Designing a minibinder against a NusG-like protein from Bacteroidales

The starting design is a 63-residue minibinder with three helices, modelled against a NusG-like N-terminal domain-containing protein from Bacteroidales. The target sequence may cover just one domain of that protein.

Target: MGVDDAVGVPKKNWYVAIVNSRHEKTVGDKLQKINLESYVATQKEMRVWSNGRRKLIDRVVITGVVFVRCTETERRNIVKLPYINRFMVNRTADSGSLNRPVAVINDLEIARLKFMLGQTEHPVEINPTAFRVKDNVRVIRGSLRGLEGEIRENSDGTHTLVVSLSLLGGATVFIEPQDVEKIG

Starting design: SLLEEFLYLKEEFRKKFGFDIDFEKVSDDDDDDDKTLGEDSDFQQLLYYQTMKRLYRRIYKSQ

In silico complex, binder last:
Amino acid sequence: MGVDDAVGVPKKNWYVAIVNSRHEKTVGDKLQKINLESYVATQKEMRVWSNGRRKLIDRVVITGVVFVRCTETERRNIVKLPYINRFMVNRTADSGSLNRPVAVINDLEIARLKFMLGQTEHPVEINPTAFRVKDNVRVIRGSLRGLEGEIRENSDGTHTLVVSLSLLGGATVFIEPQDVEKIG
Amino acid sequence: SLLEEFLYLKEEFRKKFGFDIDFEKVSDDDDDDDKTLGEDSDFQQLLYYQTMKRLYRRIYKSQ
């Protein structure tokens, strides 16, 4: 029954909007203009132009994706906008495509992604978590102090921190092994 | 190596999602990612696909 629909405050979730590539920032701006919280995952990158000038740009880390924090009702309304292609689904069942739930990203995972992208100049990449990893670690030194993840040793002897972001996969970034301690 | 990582992800994708992608036939236009994977693809499929496409480009399209 819908008798109690007026009792609760509608829950806001982070949803994953699929948009055209190279339009992520524009879509994010358009959503903000209609008072919807959006997040485009970017990382600052120094580019050097042929004339020797340096320019700091915001590199889009996840192509074609804009995160949108809204209610389910709001999501159903904005998917009709011409610049939103669709919202990602959570493909967890082996049976056909009927009634697949829309993917929801929790606030803490968005915050962890924002923290990583804002704290390091080393490139952060979002990858599937299927990569081979060694140990669970906590960062104890440097700008990423406090993050927990898994450490991977690369073939060239460098190390990569892999931070699990659940449905977002894993965020990977260069790390010095002396800056982490083993946990678990 | 890049090739070993690409082949590993390709096999993991096939195991997890039940189909394989021929990257020789994939468009260079990133706007076609959603069409290649389908309208009901999930975020993990997208991540695997974009990672494999990035590796494929580095291996066969040169930097």

The binder's third helix lays Phe43 against the target's Ile62, Met88 and Leu168, and Leu47 along its Ile126, Asn127 and Pro128. The acidic second helix meets target residues Asn20, Ser21, Thr63 and Arg86, and the following loop reaches Arg86 and Arg91. Every structure and binding outcome here comes from computation rather than experiment. Each round makes substitutions in the binder, starting from the running best and compared with it.

What does Tyr48→Phe do in the third helix? It is predicted to be neutral, and the running best stays. Either ring rests on the target's Pro128, which suggests that the hydroxyl adds little. The binder's Gln45 loses its hydrogen bond to target Arg91 at no evident cost.

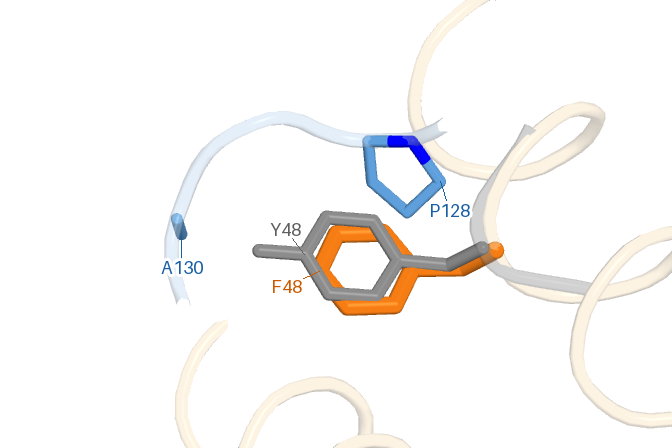
Tyr48→Phe beside Pro128 and Ala130, with the old side chain in gray, the new one in orange and target residues in blue. Throughout, dashed lines are the polar contacts of just the one model drawn; some don't hold up in repeat predictions, and the text doesn't count them.

How does Asp34→Val/Gln44→Phe fare, in the second and third helices? The pair ranks lower and is dropped. Asp34 forms a salt bridge with the target's Arg86, and Gln44 hydrogen-bonds to the backbone of its Leu167. Neither hydrophobic side chain can do the same, but the variant cannot be placed reliably, so the cause is uncertain.

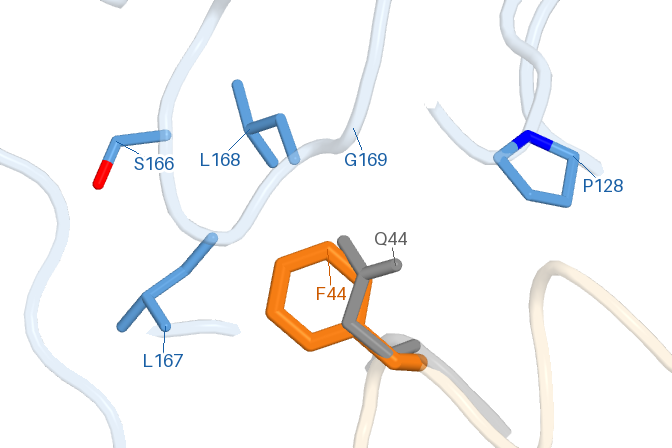
Gln44→Phe near target residues Pro128, Leu167 and Leu168, with the variant laid onto the earlier design's pose.

Does Tyr8→Phe matter in the first helix? The prediction is about level, so Tyr8 stays. The tyrosine only grazes the target's Ala130, and the variant's pose is too uncertain to show what phenylalanine does.

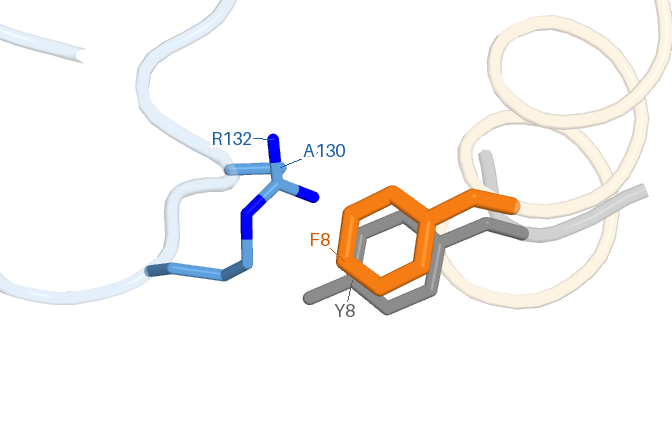
Tyr8→Phe beside the target's Ala130 and Arg132.

What follows from Glu39→Lys, a charge reversal in the loop before the third helix? It ranks about the same and is not kept. Both residues hydrogen-bond to the target's Arg86 through their own backbone, which probably explains why the charge matters so little.

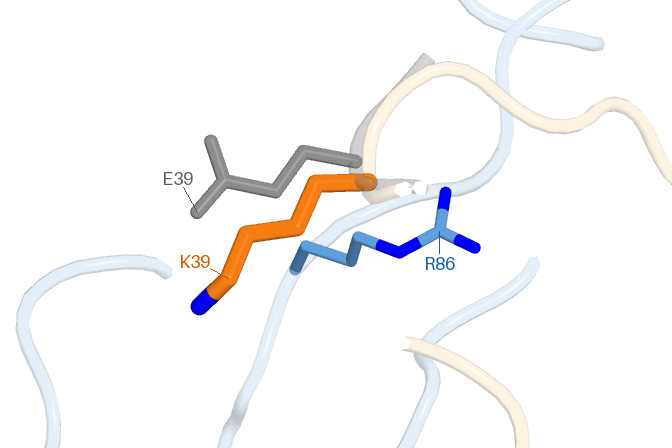
Glu39→Lys beside the target's Arg86.

What about Asp30→Phe/Asp42→Phe, in the second helix and that loop? It comes out behind in the prediction and is set aside. Asp30 lies against the target's Thr63 and Asp42 against its Arg91. Large nonpolar rings may suit these polar neighbors poorly, though the variant has no dependable pose to confirm it.

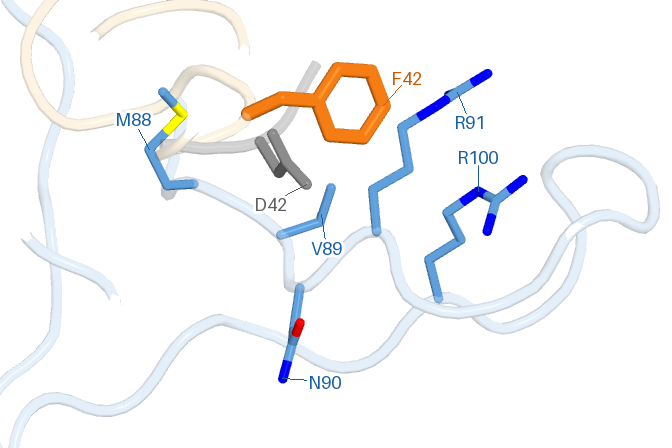
Asp42→Phe near target residues Val89, Arg91 and Arg100, with the variant laid onto the earlier design's pose.

Where does Asp31→Asn/Phe43→Leu land, in the second and third helices? It ranks higher and becomes the running best. Asn31 keeps the hydrogen bond to the backbone of target Ser21, while giving up the one to its side chain and the contact with Asn20. Leu43 still meets the target's Met88, trades Ile62 and Leu168 for Leu167, and gains a backbone-to-backbone hydrogen bond with Val89. The smaller side chain may let the chains draw closer, but neither substitution is tested alone.

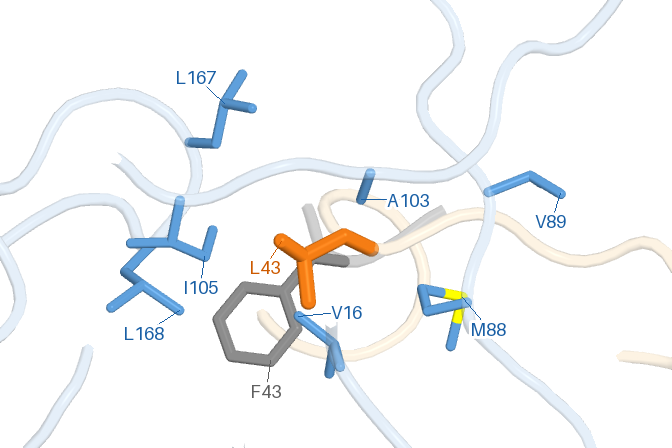
Phe43→Leu among target residues including Met88, Val89, Leu167 and Leu168.

How is Thr51→Ile received in the third helix? It is predicted to be deleterious, so threonine stays. Both side chains touch the target's Pro128. Although some neighboring contacts appear, the binder's Leu43 loses its backbone bond to Val89, and its Arg54 loses packing with Glu125. The extra bulk may shift the helix.

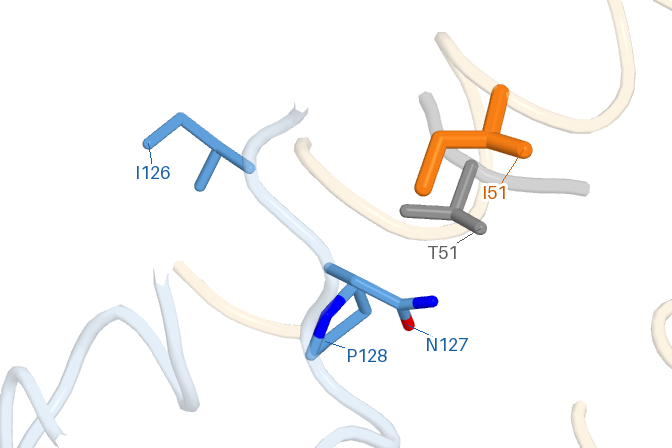
Thr51→Ile beside the target's Ile126, Asn127 and Pro128.

What comes of Ser41→Val/Leu47→Ile, in the loop and the third helix? The variant ranks lower and is discarded. Ser41 hydrogen-bonds to the target's Arg86 through both backbone and side chain, whereas valine only brushes it, and Leu43 again loses its bond to Val89. Position 47 moves from the target's Leu168 to Ile126, Asn127 and Pro128. The lost hydrogen bonds are a plausible cause, though this round cannot separate the substitutions.

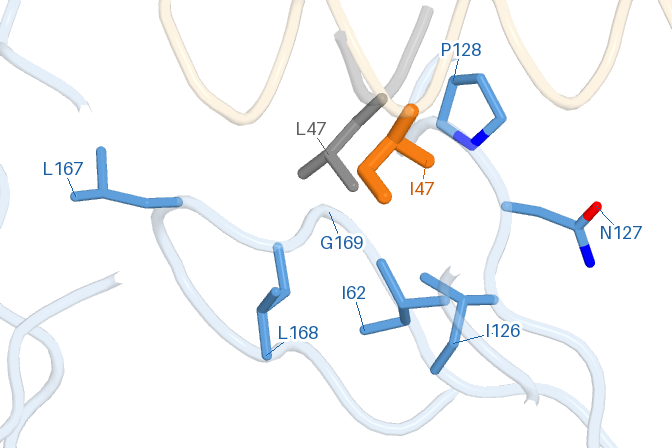
Leu47→Ile among target residues including Ile126, Asn127, Pro128 and Leu168.

What happens with Tyr48→Val/Arg54→Met in the third helix? It falls far behind in the prediction and is not kept. Tyr48 covers the target's Pro128, while Arg54 makes a salt bridge with Glu125 and a hydrogen bond to Asn127. The variant has no reliable placement, and losing the ring, the charge or both could be responsible.

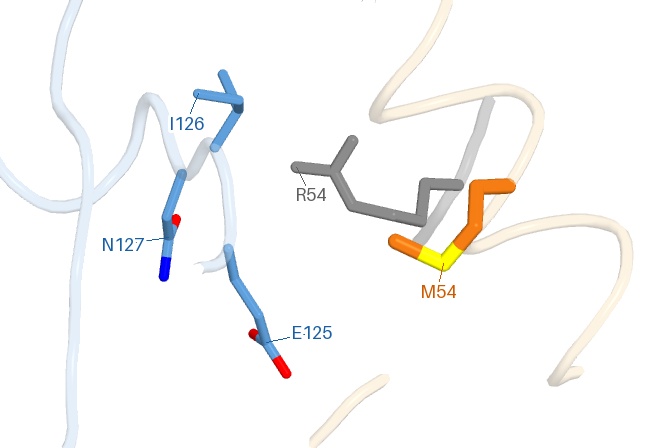
Arg54→Met beside the target's Glu125, Ile126 and Asn127.

How does Gln50→Lys compare, in the same helix? It comes out ahead in the prediction and is carried forward. Lysine keeps glutamine's hydrogen bond to the backbone of target Thr63, adds one to its side chain and lies against Ile62. A long nonpolar stem with a donor at its tip seems to suit this pair of residues. Elsewhere, the binder's Ser1, Phe17 and Asp30 gain interactions with Ser155, Arg91 and Thr63, respectively.

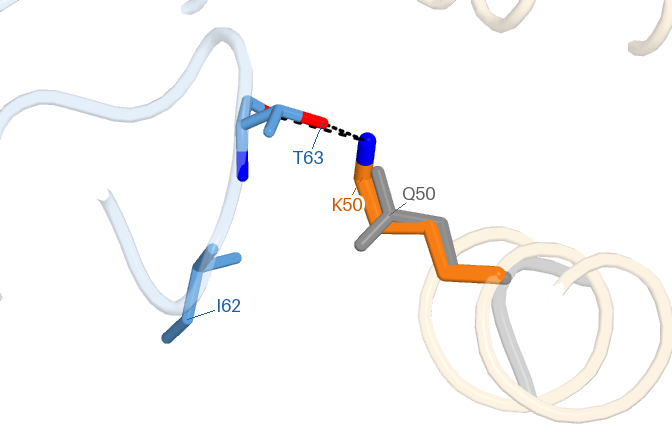
Gln50→Lys beside the target's Ile62 and Thr63.

What is the effect of Gln44→Pro/Gln45→Leu, near the start of the third helix? The pair is predicted to be deleterious and is dropped. Gln44 only skims the target's Arg91, and neither Gln45 nor the replacements hold a lasting contact. The binder's Asp40 gains a salt bridge with Arg100, but its Phe17 and Asp42 lose interactions with Arg91, and Lys50 leaves Ile62. The effect looks indirect, perhaps through proline's constraint on the backbone.

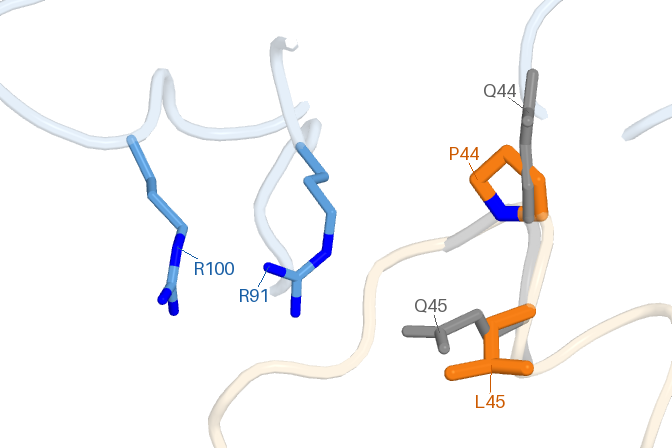
Gln44→Pro/Gln45→Leu near the target's Arg91 and Arg100.

How does Glu4→Val/Asp30→Ser do, in the first and second helices? It ranks lower, leaving the running best as it is. Glu4 has a glancing contact with the target's Arg132, which valine lacks. Ser30 preserves the hydrogen bond to target Thr63 but not aspartate's packing against it. These small changes do not clearly explain the result.

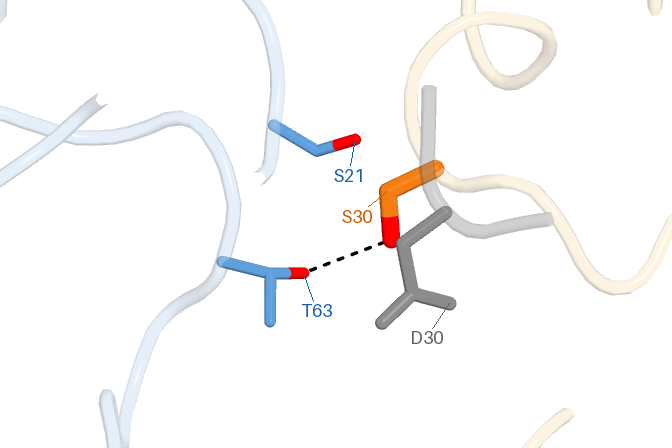
Asp30→Ser beside the target's Ser21 and Thr63.

What does Leu47→Ile do by itself? It is predicted to be beneficial and joins the running best. Isoleucine keeps the contact with the target's Leu168 and adds Ile126, Asn127 and Pro128, so its branched shape appears to fit better. The binder's Leu43 also gains Val16 and Leu168, although Thr51 loses a hydrogen bond to Asn127. This points to Ser41→Val as the liability in the earlier pairing, with the caveat that Lys50 has arrived since.

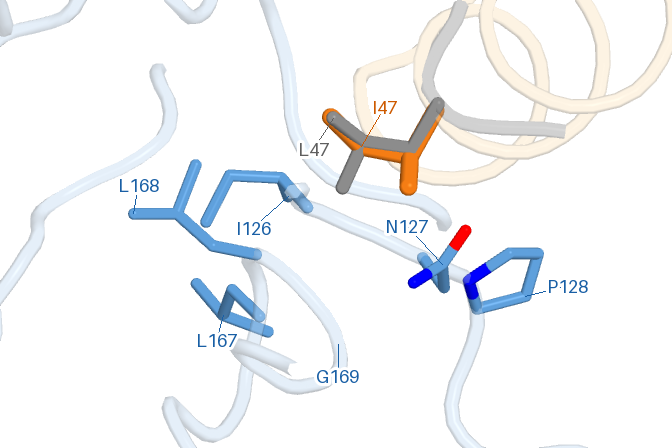
Leu47→Ile amid the target's Ile126, Asn127, Pro128, Leu167 and Leu168.

What does Tyr8→His/Leu9→Tyr bring to the first helix? The pair ranks higher, and both are carried forward. His8 exchanges tyrosine's packing and backbone hydrogen bond at target Ala130 for contact with Phe131. Where Leu9 hardly reaches the target's Pro128, Tyr9 lies across Pro128 and Thr129 and hydrogen-bonds to the Thr129 backbone. The binder's Glu4 gains a salt bridge with Arg132, and Glu12 a hydrogen bond to Thr129. Fuller coverage of this target loop probably outweighs some lost packing at Leu43 and Ile47, though the credit cannot be divided.

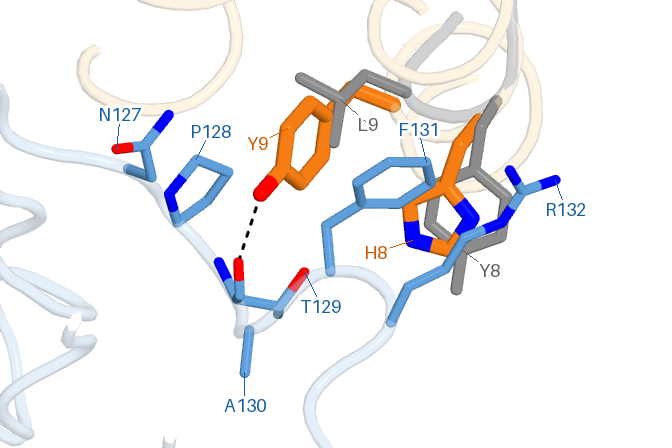
Tyr8→His/Leu9→Tyr along the target's Asn127 to Arg132.

How does Glu5→Asn/Phe17→Gln turn out, in the same helix? It ranks far lower and is discarded. Glu5 rests on the target's Phe131 and forms a salt bridge with Arg152, while the shorter, uncharged asparagine just skims Phe131. Gln17 loses phenylalanine's contact with target Arg91. The binder's Glu4 salt bridge and Tyr9 hydrogen bond also disappear, suggesting that the helix loosens as a whole.

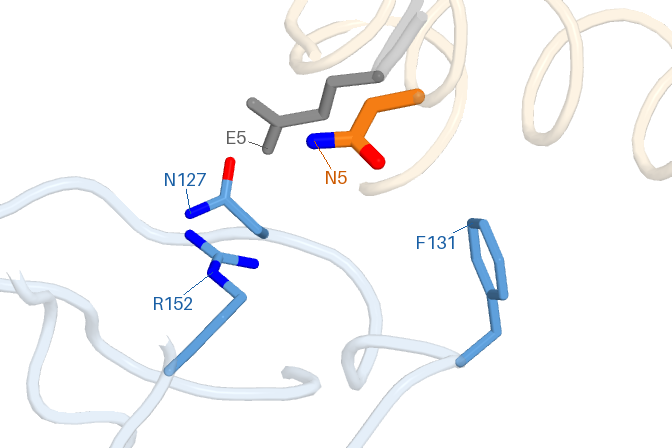
Glu5→Asn near the target's Asn127, Phe131 and Arg152.

What about Glu4→Asn alone? It is predicted to be neutral, and Glu4 stays. The salt bridge with target Arg132 gives way to faint contact with Phe131 and Arg132, and the binder's Arg54 loses a hydrogen bond to the Ile126 backbone. That salt bridge appears dispensable.

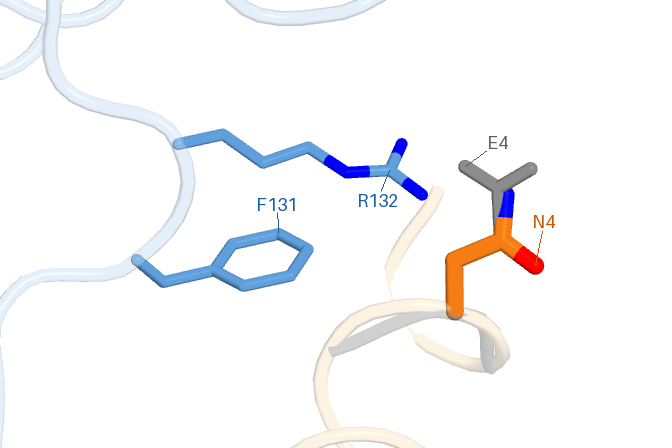
Glu4→Asn beside the target's Phe131 and Arg132.

Where does Ile47→Lys leave the design? It comes out far behind in the prediction, and isoleucine stays. Ile47 nestles against the target's Ile126, Asn127 and Pro128. Burying a charge on this largely nonpolar surface is probably costly, although the variant's pose is too uncertain to show it.

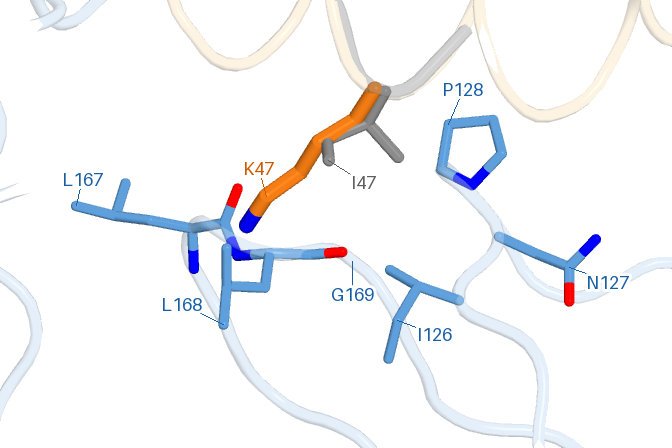
Ile47→Lys near target residues Ile126, Asn127, Pro128 and Leu168, with the variant laid onto the earlier design's pose.

The best design overall carries Tyr8→His/Leu9→Tyr/Asp31→Asn/Phe43→Leu/Leu47→Ile/Gln50→Lys. It ranks far higher than the start, and its interface is predicted with confidence.

Final design: SLLEEFLHYKEEFRKKFGFDIDFEKVSDDDNDDDKTLGEDSDLQQLIYYKTMKRLYRRIYKSQ

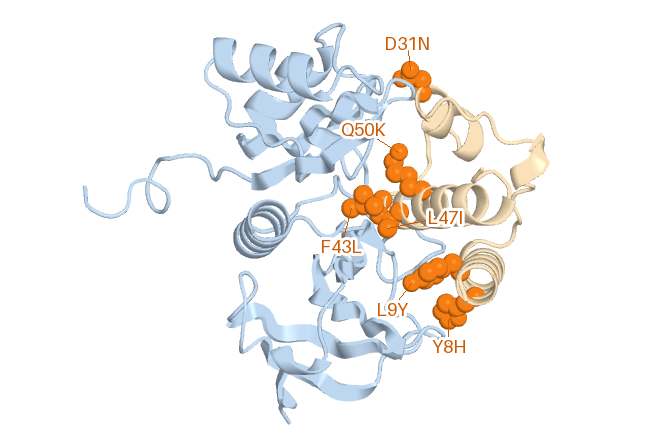
The final complex, with the target in pale blue, the binder in pale orange and the side chains that differ from the start as orange spheres.

What does this target want from a binder? The predictions favor an aliphatic center on the third helix, with Leu43 against the target's Met88, Leu167 and Leu168, and Ile47 against Ile126 to Pro128. Beside these, they favor a ring at 48, threonine over isoleucine at 51, and lysine at 50 to reach the target's Ile62 and Thr63. Single substitutions give the clearest support to Ile47, Lys50 and Thr51. On the first helix, His8 and Tyr9 are favored together for covering the target's Pro128 to Phe131.

Around that center, the predictions favor keeping the binder's polar matches: Glu5 with Arg152, Asp30 with Thr63, Asn31 with Ser21, Asp34 and Ser41 with Arg86, Asp42 with Arg91 and Arg100, and Arg54 with Glu125. Phe17 against Arg91 also seems worth keeping, though all of this evidence comes from paired substitutions. Position 4 tolerates asparagine and position 39 tolerates lysine. The predictions argue against lysine at 47, isoleucine at 51 and, less certainly, proline at 44 or hydrophobic replacements for the residues that make these polar contacts.